# Side-chain swaps in an antibody Fv against a bacterial PepSY domain-containing protein

The target is a PepSY domain-containing protein from bacteria, and the sequence used may be a single domain of it.

Target sequence: MKAFRFFIVATLVSLSTASIADDDAKIEAAKQAAAETCMTEALERYDSATAISEARKYNKSGMRGYYVDFKVGKNNKKVRCIAQKNGKILITSK

Starting antibody Fv: VH: EVQLVQSGAEVKKPGASVKVSCKASGFTSSNGLYHWVRQRPGQGLEWIGWIDPPIGRTMFDPKFQGKARITVDASISTAYLELSRLRSDDTAVYYCSRGNFDYWGQGTLVTVSS VL: AVVMTQTPLSLPVTLGQPASISCKSSQSLSDFFGEYILNWFQQRPGQSPKRLIYLVSNRSSGVPDRFSGSGSGTDFTLKISRVEAEDLGVYYCWQRVGGLYTFGQGTKLEIK

This is the structural model for those sequences.
């Protein structure tokens, strides 16, 4: 009697919460993938790289994806890595 | 100071496997790639692949895919190259490199002969 | 697949004179806005390679300023303004395209 009603309420709440958590988890996974890819791309160009931003959405000039900013090399040059949703990577000087 | 020290020379028979080590010391960051490059006698350089130590992701030249394995033991700052099904034309000096190729190991001669 | 072609394969020089080595790719190496992942290496007999130049024109630490790199598109050049005896050896370019690295065949710098 008590368990039956409790299960119905918990099920409805769980379904709604799970749908929101799945969307957030997909965004965080995409951000982490962009940050990892961008770190690798920076390390293929420069002697060293340190991320100075978290991954953030990028939507400019027909490019959609995420960007991460880095300090690279001995001179701490600033660069921006854009990991596009089509899989292309762009690194630009700042 | 910054060093890459590789394991000693190896002599192997065709069909065997070999595992070469590359110990990093003096690096201020653990997030640099380990590259492996070979040089066959009297020839130029050939890129084998790299590993990204924090995430363990690898990339290989297609001619080494399925032949080479690259791993890292982060606890001892050591990368490994494993080659399987060795042939005589795998005889080469094998180098590890870091810092976008600014630092090189001393090389490891692997000789494959019957 | 991208082919890197170095010329010349053998470069006889007189000490104190300039030297120039060309590296040409079969495809454009640009990642975007002319940023090229192209490096130059020196290898003396019996030694590991030594990076001289990275990203076309940046000298590695400890490399003398008589070494310079330039180029764009498919054509890249390493110059030595005045060759010294310690400069003798083999010079390689390499580049990254599509996540893969391709080396040139090498140029042997030797005394005339």
């Amino acid at each position: 009697m008590k368990a039956f009603r409790f299960f119905i309420v918990a099920t409805l709440v769980s379904l709604s919460t799970a749908s929101i958590a799945d969307d957030d988890a997909k965004i965080e996974a995409a951000k982490q993938a962009a940050a990892e890819t961008c770190m690798t791309e920076a390390l293929e160009r420069y002697d060293s790289a340190t991320a100075i931003s978290e991954a953030r959405k990028y939507n400019k000039s027909g490019m959609r994806g995420y960007y991460v900013d880095f300090k690279v090399g001995k001179n701490n040059k600033k660069v921006r890595c854009i990991a596009q949703k089509n899989g292309k990577i762009l690194i630009t000087s700042k | 100071e910054v060093q890459l020290v590789q394991s000693g020379a190896e002599v192997k028979k065709p069909g065997a496997s070999v595992k070469v080590s590359c110990k990093a010391s003096g690096f201020t960051s653990s997030n640099g790639l380990y590259h492996w490059v070979r040089q066959r006698p009297g020839q130029g350089l050939e890129w084998i692949g790299w590993i990204d130590p924090p995430i363990g992701r690898t990339m290989f030249d297609p001619k080494f895919q399925g032949k080479a394995r690259i791993t890292v033991d982060a606890s001892i700052s050591t990368a490994y190259l494993e080659l399987s099904r060795l042939r005589s034309d795998d005889t080469a000096v094998y180098y590890c490199s870091r810092g976008n190729f600014d630092y090189w190991g001393q090389g490891t001669l692997v000789t494959v002969s019957s | 697949a991208v082919v890197m072609t170095q010329t010349p394969l053998s470069l006889p020089v007189t000490l104190g004179q300039p030297a120039s080595i060309s590296c040409k790719s079969s495809q454009s190496l640009s990642d975007f806005f002319g940023e090229y992942i192209l490096n130059w290496f020196q290898q003396r007999p019996g030694q590991s390679p030594k990076r001289l130049i990275y990203l076309v024109s940046n000298r590695s630490s400890g490399v003398p300023d008589r070494f310079s790199g330039s180029g764009s598109g498919t054509d890249f050049t390493l110059k030595i303004s005045r060759v010294e005896a310690e400069d003798l050896g083999v010079y390689y370019c390499w580049q990254r395209v599509g996540g893969l690295y391709t080396f040139g065949q090498g140029t042997k710098l030797e005394i005339k």

The site centers on the target's helical stretch from E36 to R45 and the loop residues Y46 and D47 that follow. It is largely acidic, with a positive charge at R45 and nonpolar surface at M39 and L43. Binder residues are marked HC for heavy chain or LC for light chain and are numbered sequentially along each chain; unmarked residues belong to the target. All structures and binding outcomes here are computed, not measured. Each mutant is compared with the baseline, the best design so far.

## LC I37L

LC I37, in CDR-L1, rests against target R45. Leucine is predicted to be tolerated, with no clear gain, so the starting design remains the baseline. The pose shifts but the R45 contact survives, suggesting that either aliphatic isomer can cover the arginine.

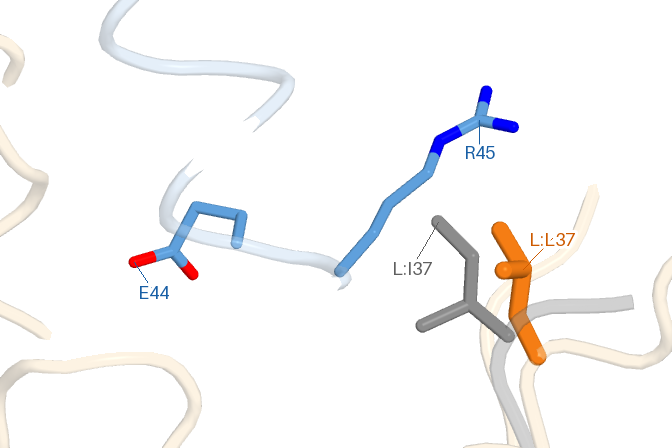
LC I37L is shown near target E44 and R45, with the old side chain gray, the new one orange and target residues blue. The close-ups each come from a single predicted structure, whose polar contacts are dashed; the description keeps to bonds found in a majority of the models.

## LC F32Y/I37Y

Both swaps put tyrosine in CDR-L1, where LC F32 has no steady target contact and LC I37 lies against R45. Predicted affinity decreases sharply, and the baseline stands. The model finds no reliable pose. A ring may be too bulky beside R45, though the two swaps cannot be judged separately.

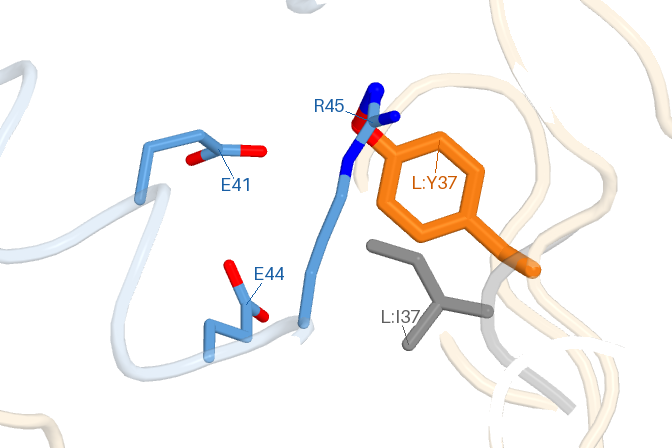
LC I37Y is shown with target E41, E44 and R45.

## LC Y54A/L55M

Framework residue LC Y54 grazes R45, while LC L55 in CDR-L2 sits against R45 and Y46. The mutant is far less likely to bind, by the model, and is dropped. Its placement is uncertain. Removing a ring and making its neighbor more flexible may loosen the surface that receives R45 and Y46.

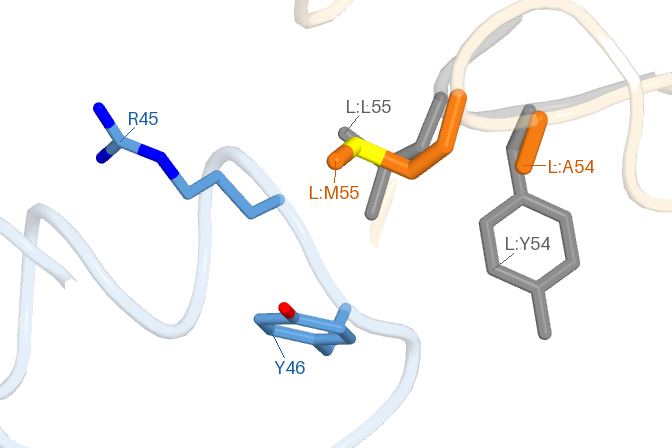
LC Y54A/L55M is laid onto the baseline pose beside target R45 and Y46.

## LC D31Y/S61P

LC D31 in CDR-L1 has no consistent partner, and LC S61 in CDR-L2 only brushes K74. The pair is predicted to be severely damaging and is not kept. No dependable pose emerges, and the sparse original contacts do not explain the loss. Proline could distort its loop, or the aspartate's charge could matter near R45.

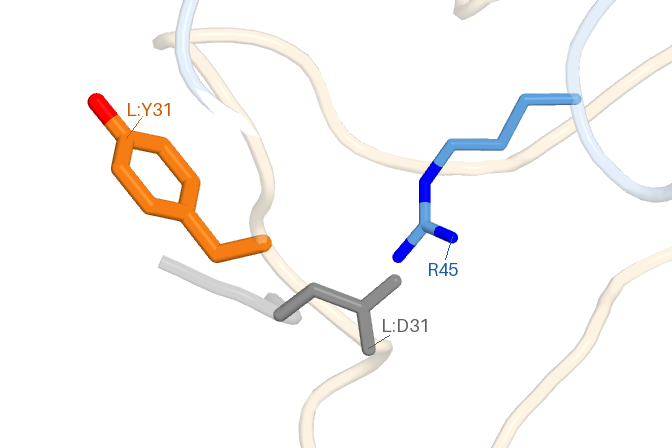
LC D31Y is overlaid on the baseline pose near target R45.

## LC L55I/R96T

LC L55 contacts R45 and Y46. LC R96, in CDR-L3, forms salt bridges with E41 and E44, although it also lies near the like-charged R45. The predicted effect is strongly negative, leaving the baseline unchanged. The model cannot place this mutant with confidence. Threonine cannot replace the salt bridges, which is a plausible cause, but the altered branching at LC 55 may contribute.

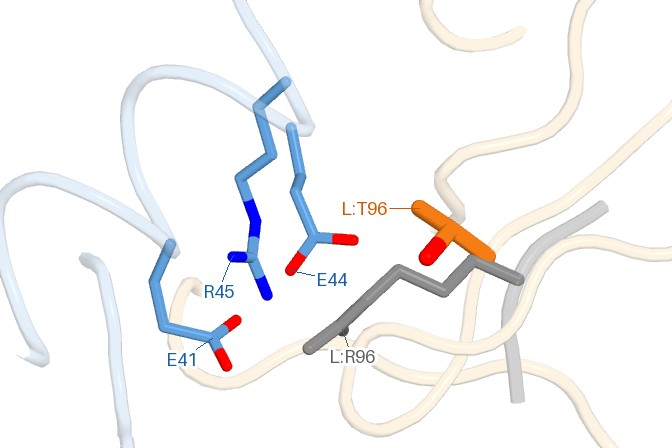
LC R96T is laid onto the baseline pose with target E41, E44 and R45.

## LC F33S/Y101R

LC F33 in CDR-L1 makes no steady contact, while LC Y101 in CDR-L3 lies against E44 and hydrogen-bonds to it. Predicted affinity increases, and both swaps enter the baseline.

LC S33 now hydrogen-bonds to R45, and LC R101 forms a salt bridge with E44. The pose shifts, bringing HC H35 onto E44 and HC N31 onto M39, while HC L33 leaves L43 and HC W50 leaves T40. Both new side chains seem suited to this charged surface, so neither earns sole credit.

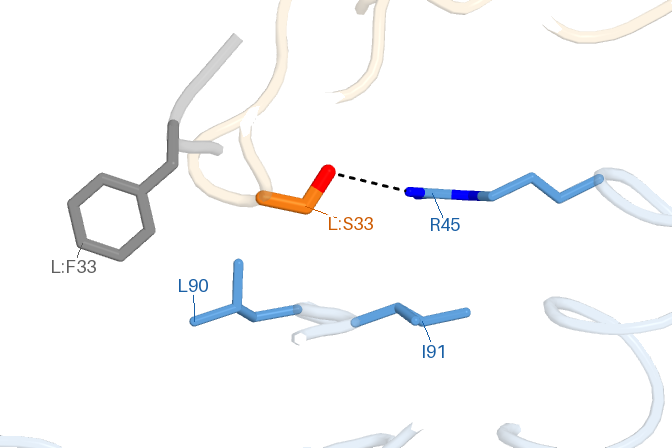
LC F33S is shown with target R45, L90 and I91.

## HC L33F / LC Y54W

In the new baseline, HC L33 in CDR-H1 meets T40 and E44, and LC Y54 lies against Y46 and D47. These swaps are predicted to destabilize the complex and are set aside.

Both larger residues keep their partners, and LC W54 adds a hydrogen bond to D47. Other bonds appear too, but R45 loses its salt bridge with LC E35 and its backbone hydrogen bond with HC N100. The extra bulk may cost more around R45 than it gains elsewhere.

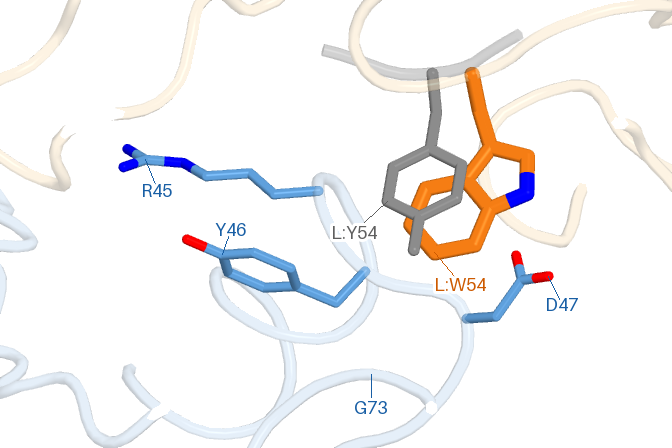
LC Y54W is shown with target R45, Y46, D47 and G73.

## HC G32A

HC G32 in CDR-H1 makes glancing contact with T40 and L43. Predicted affinity is essentially unchanged, so glycine stays. Alanine only skims L43, and contacts elsewhere are both gained and lost. The methyl group apparently fits without burying much surface.

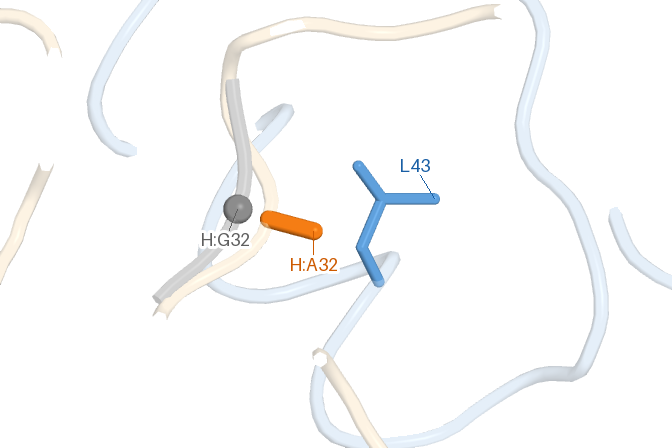
HC G32A is shown beside target L43.

## HC N31V / LC F32S

HC N31 in CDR-H1 rests on M39, and LC F32 now rests on L90 in a target strand. The combination is predicted to be advantageous and becomes the baseline.

HC V31 covers both M39 and T40, while LC S32 lightly touches I89 and L90. New hydrogen bonds reach the target backbone from HC N100 at L43, LC S33 at I91 and LC R96 at E44. Valine may suit the methionine better, and the smaller serine may let CDR-L1 settle against the strand, but their contributions are not isolated.

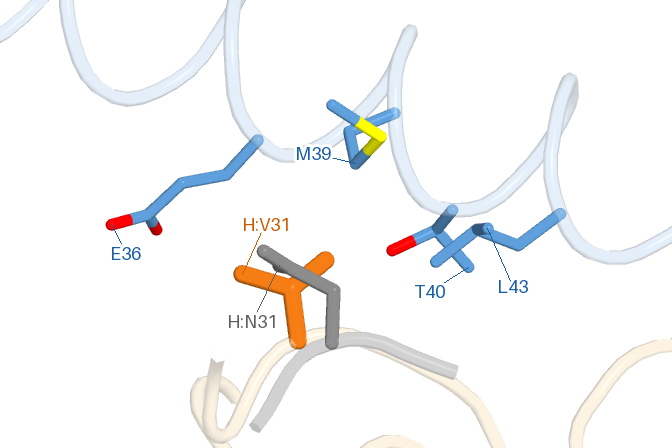
HC N31V is shown with target E36, M39, T40 and L43.

## HC N100R / LC D31I

HC N100 in CDR-H3 nestles against E44 and R45 and hydrogen-bonds to the backbones of L43 and R45. LC D31 now has a salt bridge with R45. By the model, this mutant is much less likely to bind, and it is discarded. It has no trustworthy pose. Adding a positive charge near R45 while removing a negative one probably makes that region repulsive.

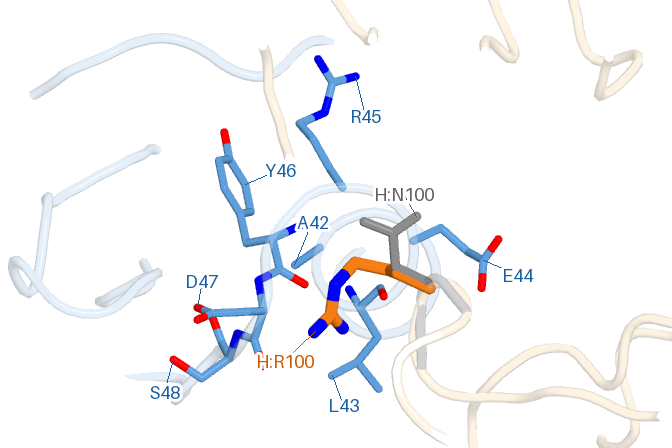
HC N100R is overlaid on the baseline pose along target A42 through S48.

## HC N100L / LC S61A

HC N100 holds the target backbone at L43 and R45, whereas LC S61 only just reaches D47. The predicted effect is negative, and the baseline holds.

HC L100 lies against E44, R45 and Y46 but makes neither backbone bond, and LC A61 has no steady contact. The bonds from LC S33 and LC R96 to the target backbone also disappear. Leucine is close to asparagine in size, so the missing polar amide is a likely cause.

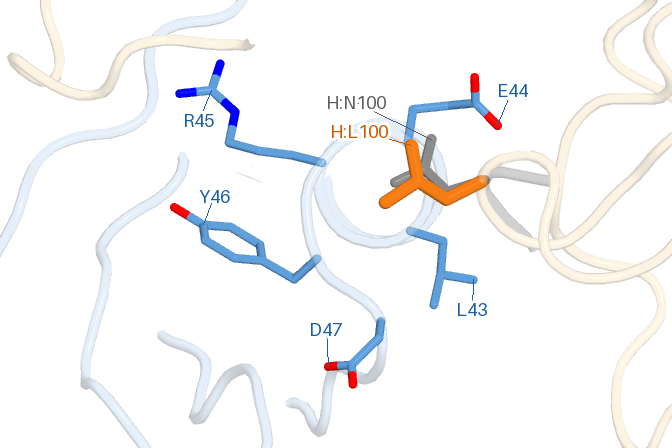
HC N100L is shown with target L43 through D47.

## HC G99T/N100W

In CDR-H3, HC G99 skims L43 and E44, next to HC N100 and its bonds to the target backbone. Predicted affinity decreases, so neither swap is carried forward.

HC T99 presses on L43, and HC W100 spreads from L43 to Y46 with a backbone hydrogen bond to E44. The asparagine's bonds are gone, as is the packing of HC H35 against E44. Broader contact apparently fails to repay those losses.

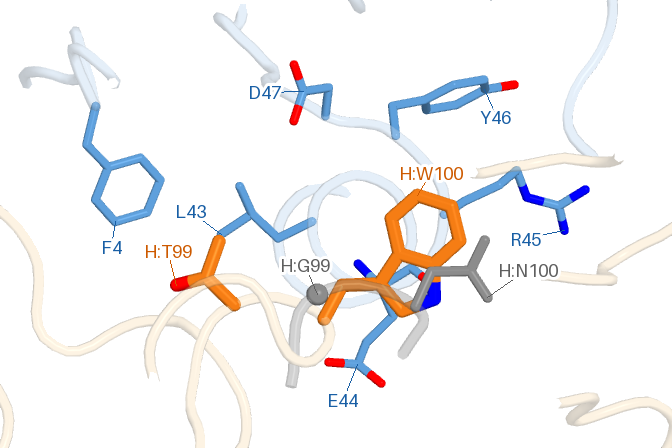
HC G99T/N100W is shown with target F4 and L43 through D47.

## HC N100K / LC D31Y

Both original residues engage R45, HC N100 through packing and a hydrogen bond to its backbone, and LC D31 through a salt bridge. The swaps are predicted to destabilize the complex greatly and are rejected. The model settles on no convincing pose. As with HC N100R / LC D31I, the charge around R45 probably becomes unfavorable, although tyrosine's bulk may also interfere.

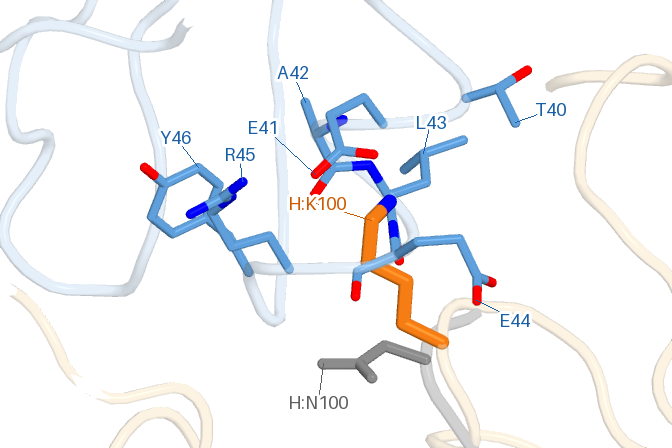
HC N100K is laid onto the baseline pose along target T40 through Y46.

## HC L33S

HC L33 lies against T40 and E44 on the target helix. This single swap is predicted to be highly damaging, and leucine is retained.

Serine hydrogen-bonds to E44, but HC H35 no longer packs against that glutamate and HC N100 loses its hold on R45. Leucine's nonpolar bulk probably helps seat the helix for its neighbors, a role that a small polar residue cannot fill.

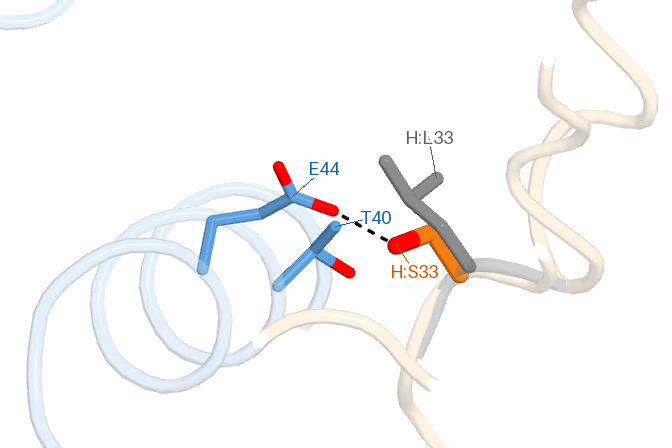
HC L33S is shown with target T40 and E44.

## HC D52Y

HC D52 in CDR-H2 hydrogen-bonds to T40 in the starting design but has no steady contact in the current baseline. The mutant is more likely to bind, by the model, and takes over as the baseline.

Tyrosine lies across M39, T40 and L43. The pose shifts: HC L33 moves from T40 to L43, HC W50 regains T40 and a hydrogen bond to E44, and HC V31 leaves M39 and T40. The ring probably helps by covering a mostly nonpolar patch, and removing a negative charge near an acidic helix may help too.

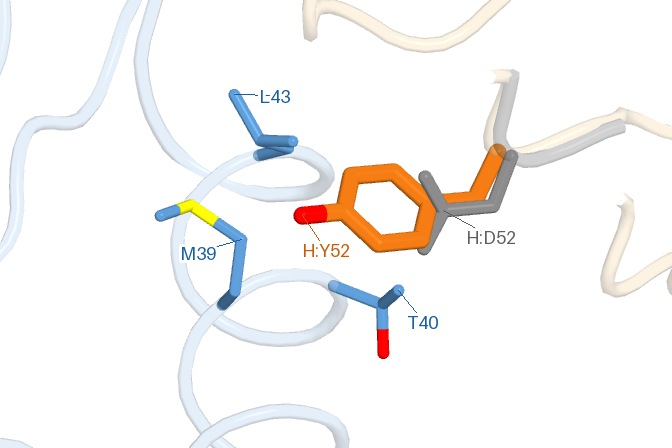
HC D52Y is shown with target M39, T40 and L43, with the old binder laid onto the new pose.

## HC V31L

HC V31 now only brushes L43 and A49. The predicted effect of leucine is neutral, and valine stays. HC L31 merely grazes D47 and S48, suggesting that this position has become peripheral.

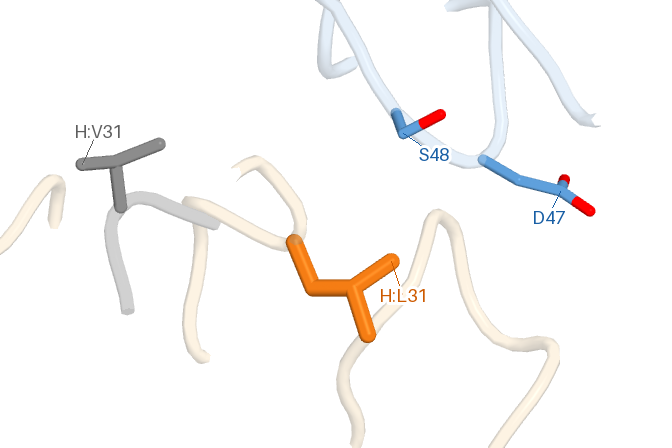
HC V31L is shown with target D47 and S48, with the old binder laid onto the new pose.

## The resulting design

The best design combines HC N31V/D52Y with LC F32S/F33S/Y101R. By the model, it is far more likely to bind than the starting Fv, and its interface is predicted with confidence.

Final sequence: VH: EVQLVQSGAEVKKPGASVKVSCKASGFTSSVGLYHWVRQRPGQGLEWIGWIYPPIGRTMFDPKFQGKARITVDASISTAYLELSRLRSDDTAVYYCSRGNFDYWGQGTLVTVSS VL: AVVMTQTPLSLPVTLGQPASISCKSSQSLSDSSGEYILNWFQQRPGQSPKRLIYLVSNRSSGVPDRFSGSGSGTDFTLKISRVEAEDLGVYYCWQRVGGLRTFGQGTKLEIK

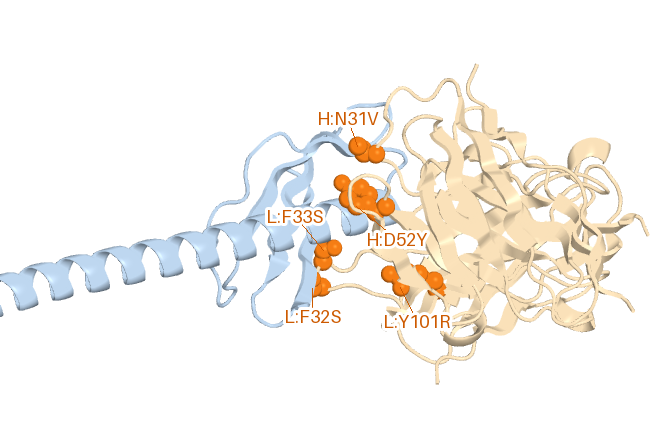
The final complex shows the target in pale blue, the binder in pale orange and the side chains that differ from the start as orange spheres.

## What this target wants from a binder

The predictions favor charges matched residue by residue. Arginines serve the target's acids, with LC R96 at E41 and E44, LC R101 at E44 and LC R51 at D47. Aspartates serve its bases, with LC D31 at R45 and HC D102 at K74. Around R45 and Y46, the favored arrangement is aliphatic packing from LC I37 and LC L55, plus a compact amide at HC 100 that bonds to the target backbone.

Along the helix, the predictions favor aromatic residues at HC 50 and HC 52, leucine at HC 33 against L43, and HC I55 beside E36. Small polar residues appear to suit LC 32 and LC 33, with LC S32 bonding to the I89 backbone, although each serine arrives alongside another swap.

The clearest single change to avoid is serine at HC 33. Paired swaps also argue against positive or large nonpolar residues at HC 100, losing the charge of LC D31 or LC R96, placing a ring at LC 37, and reshaping LC Y54 and LC L55. In these models, added contact does not pay when it disturbs the polar bonds around E44 and R45.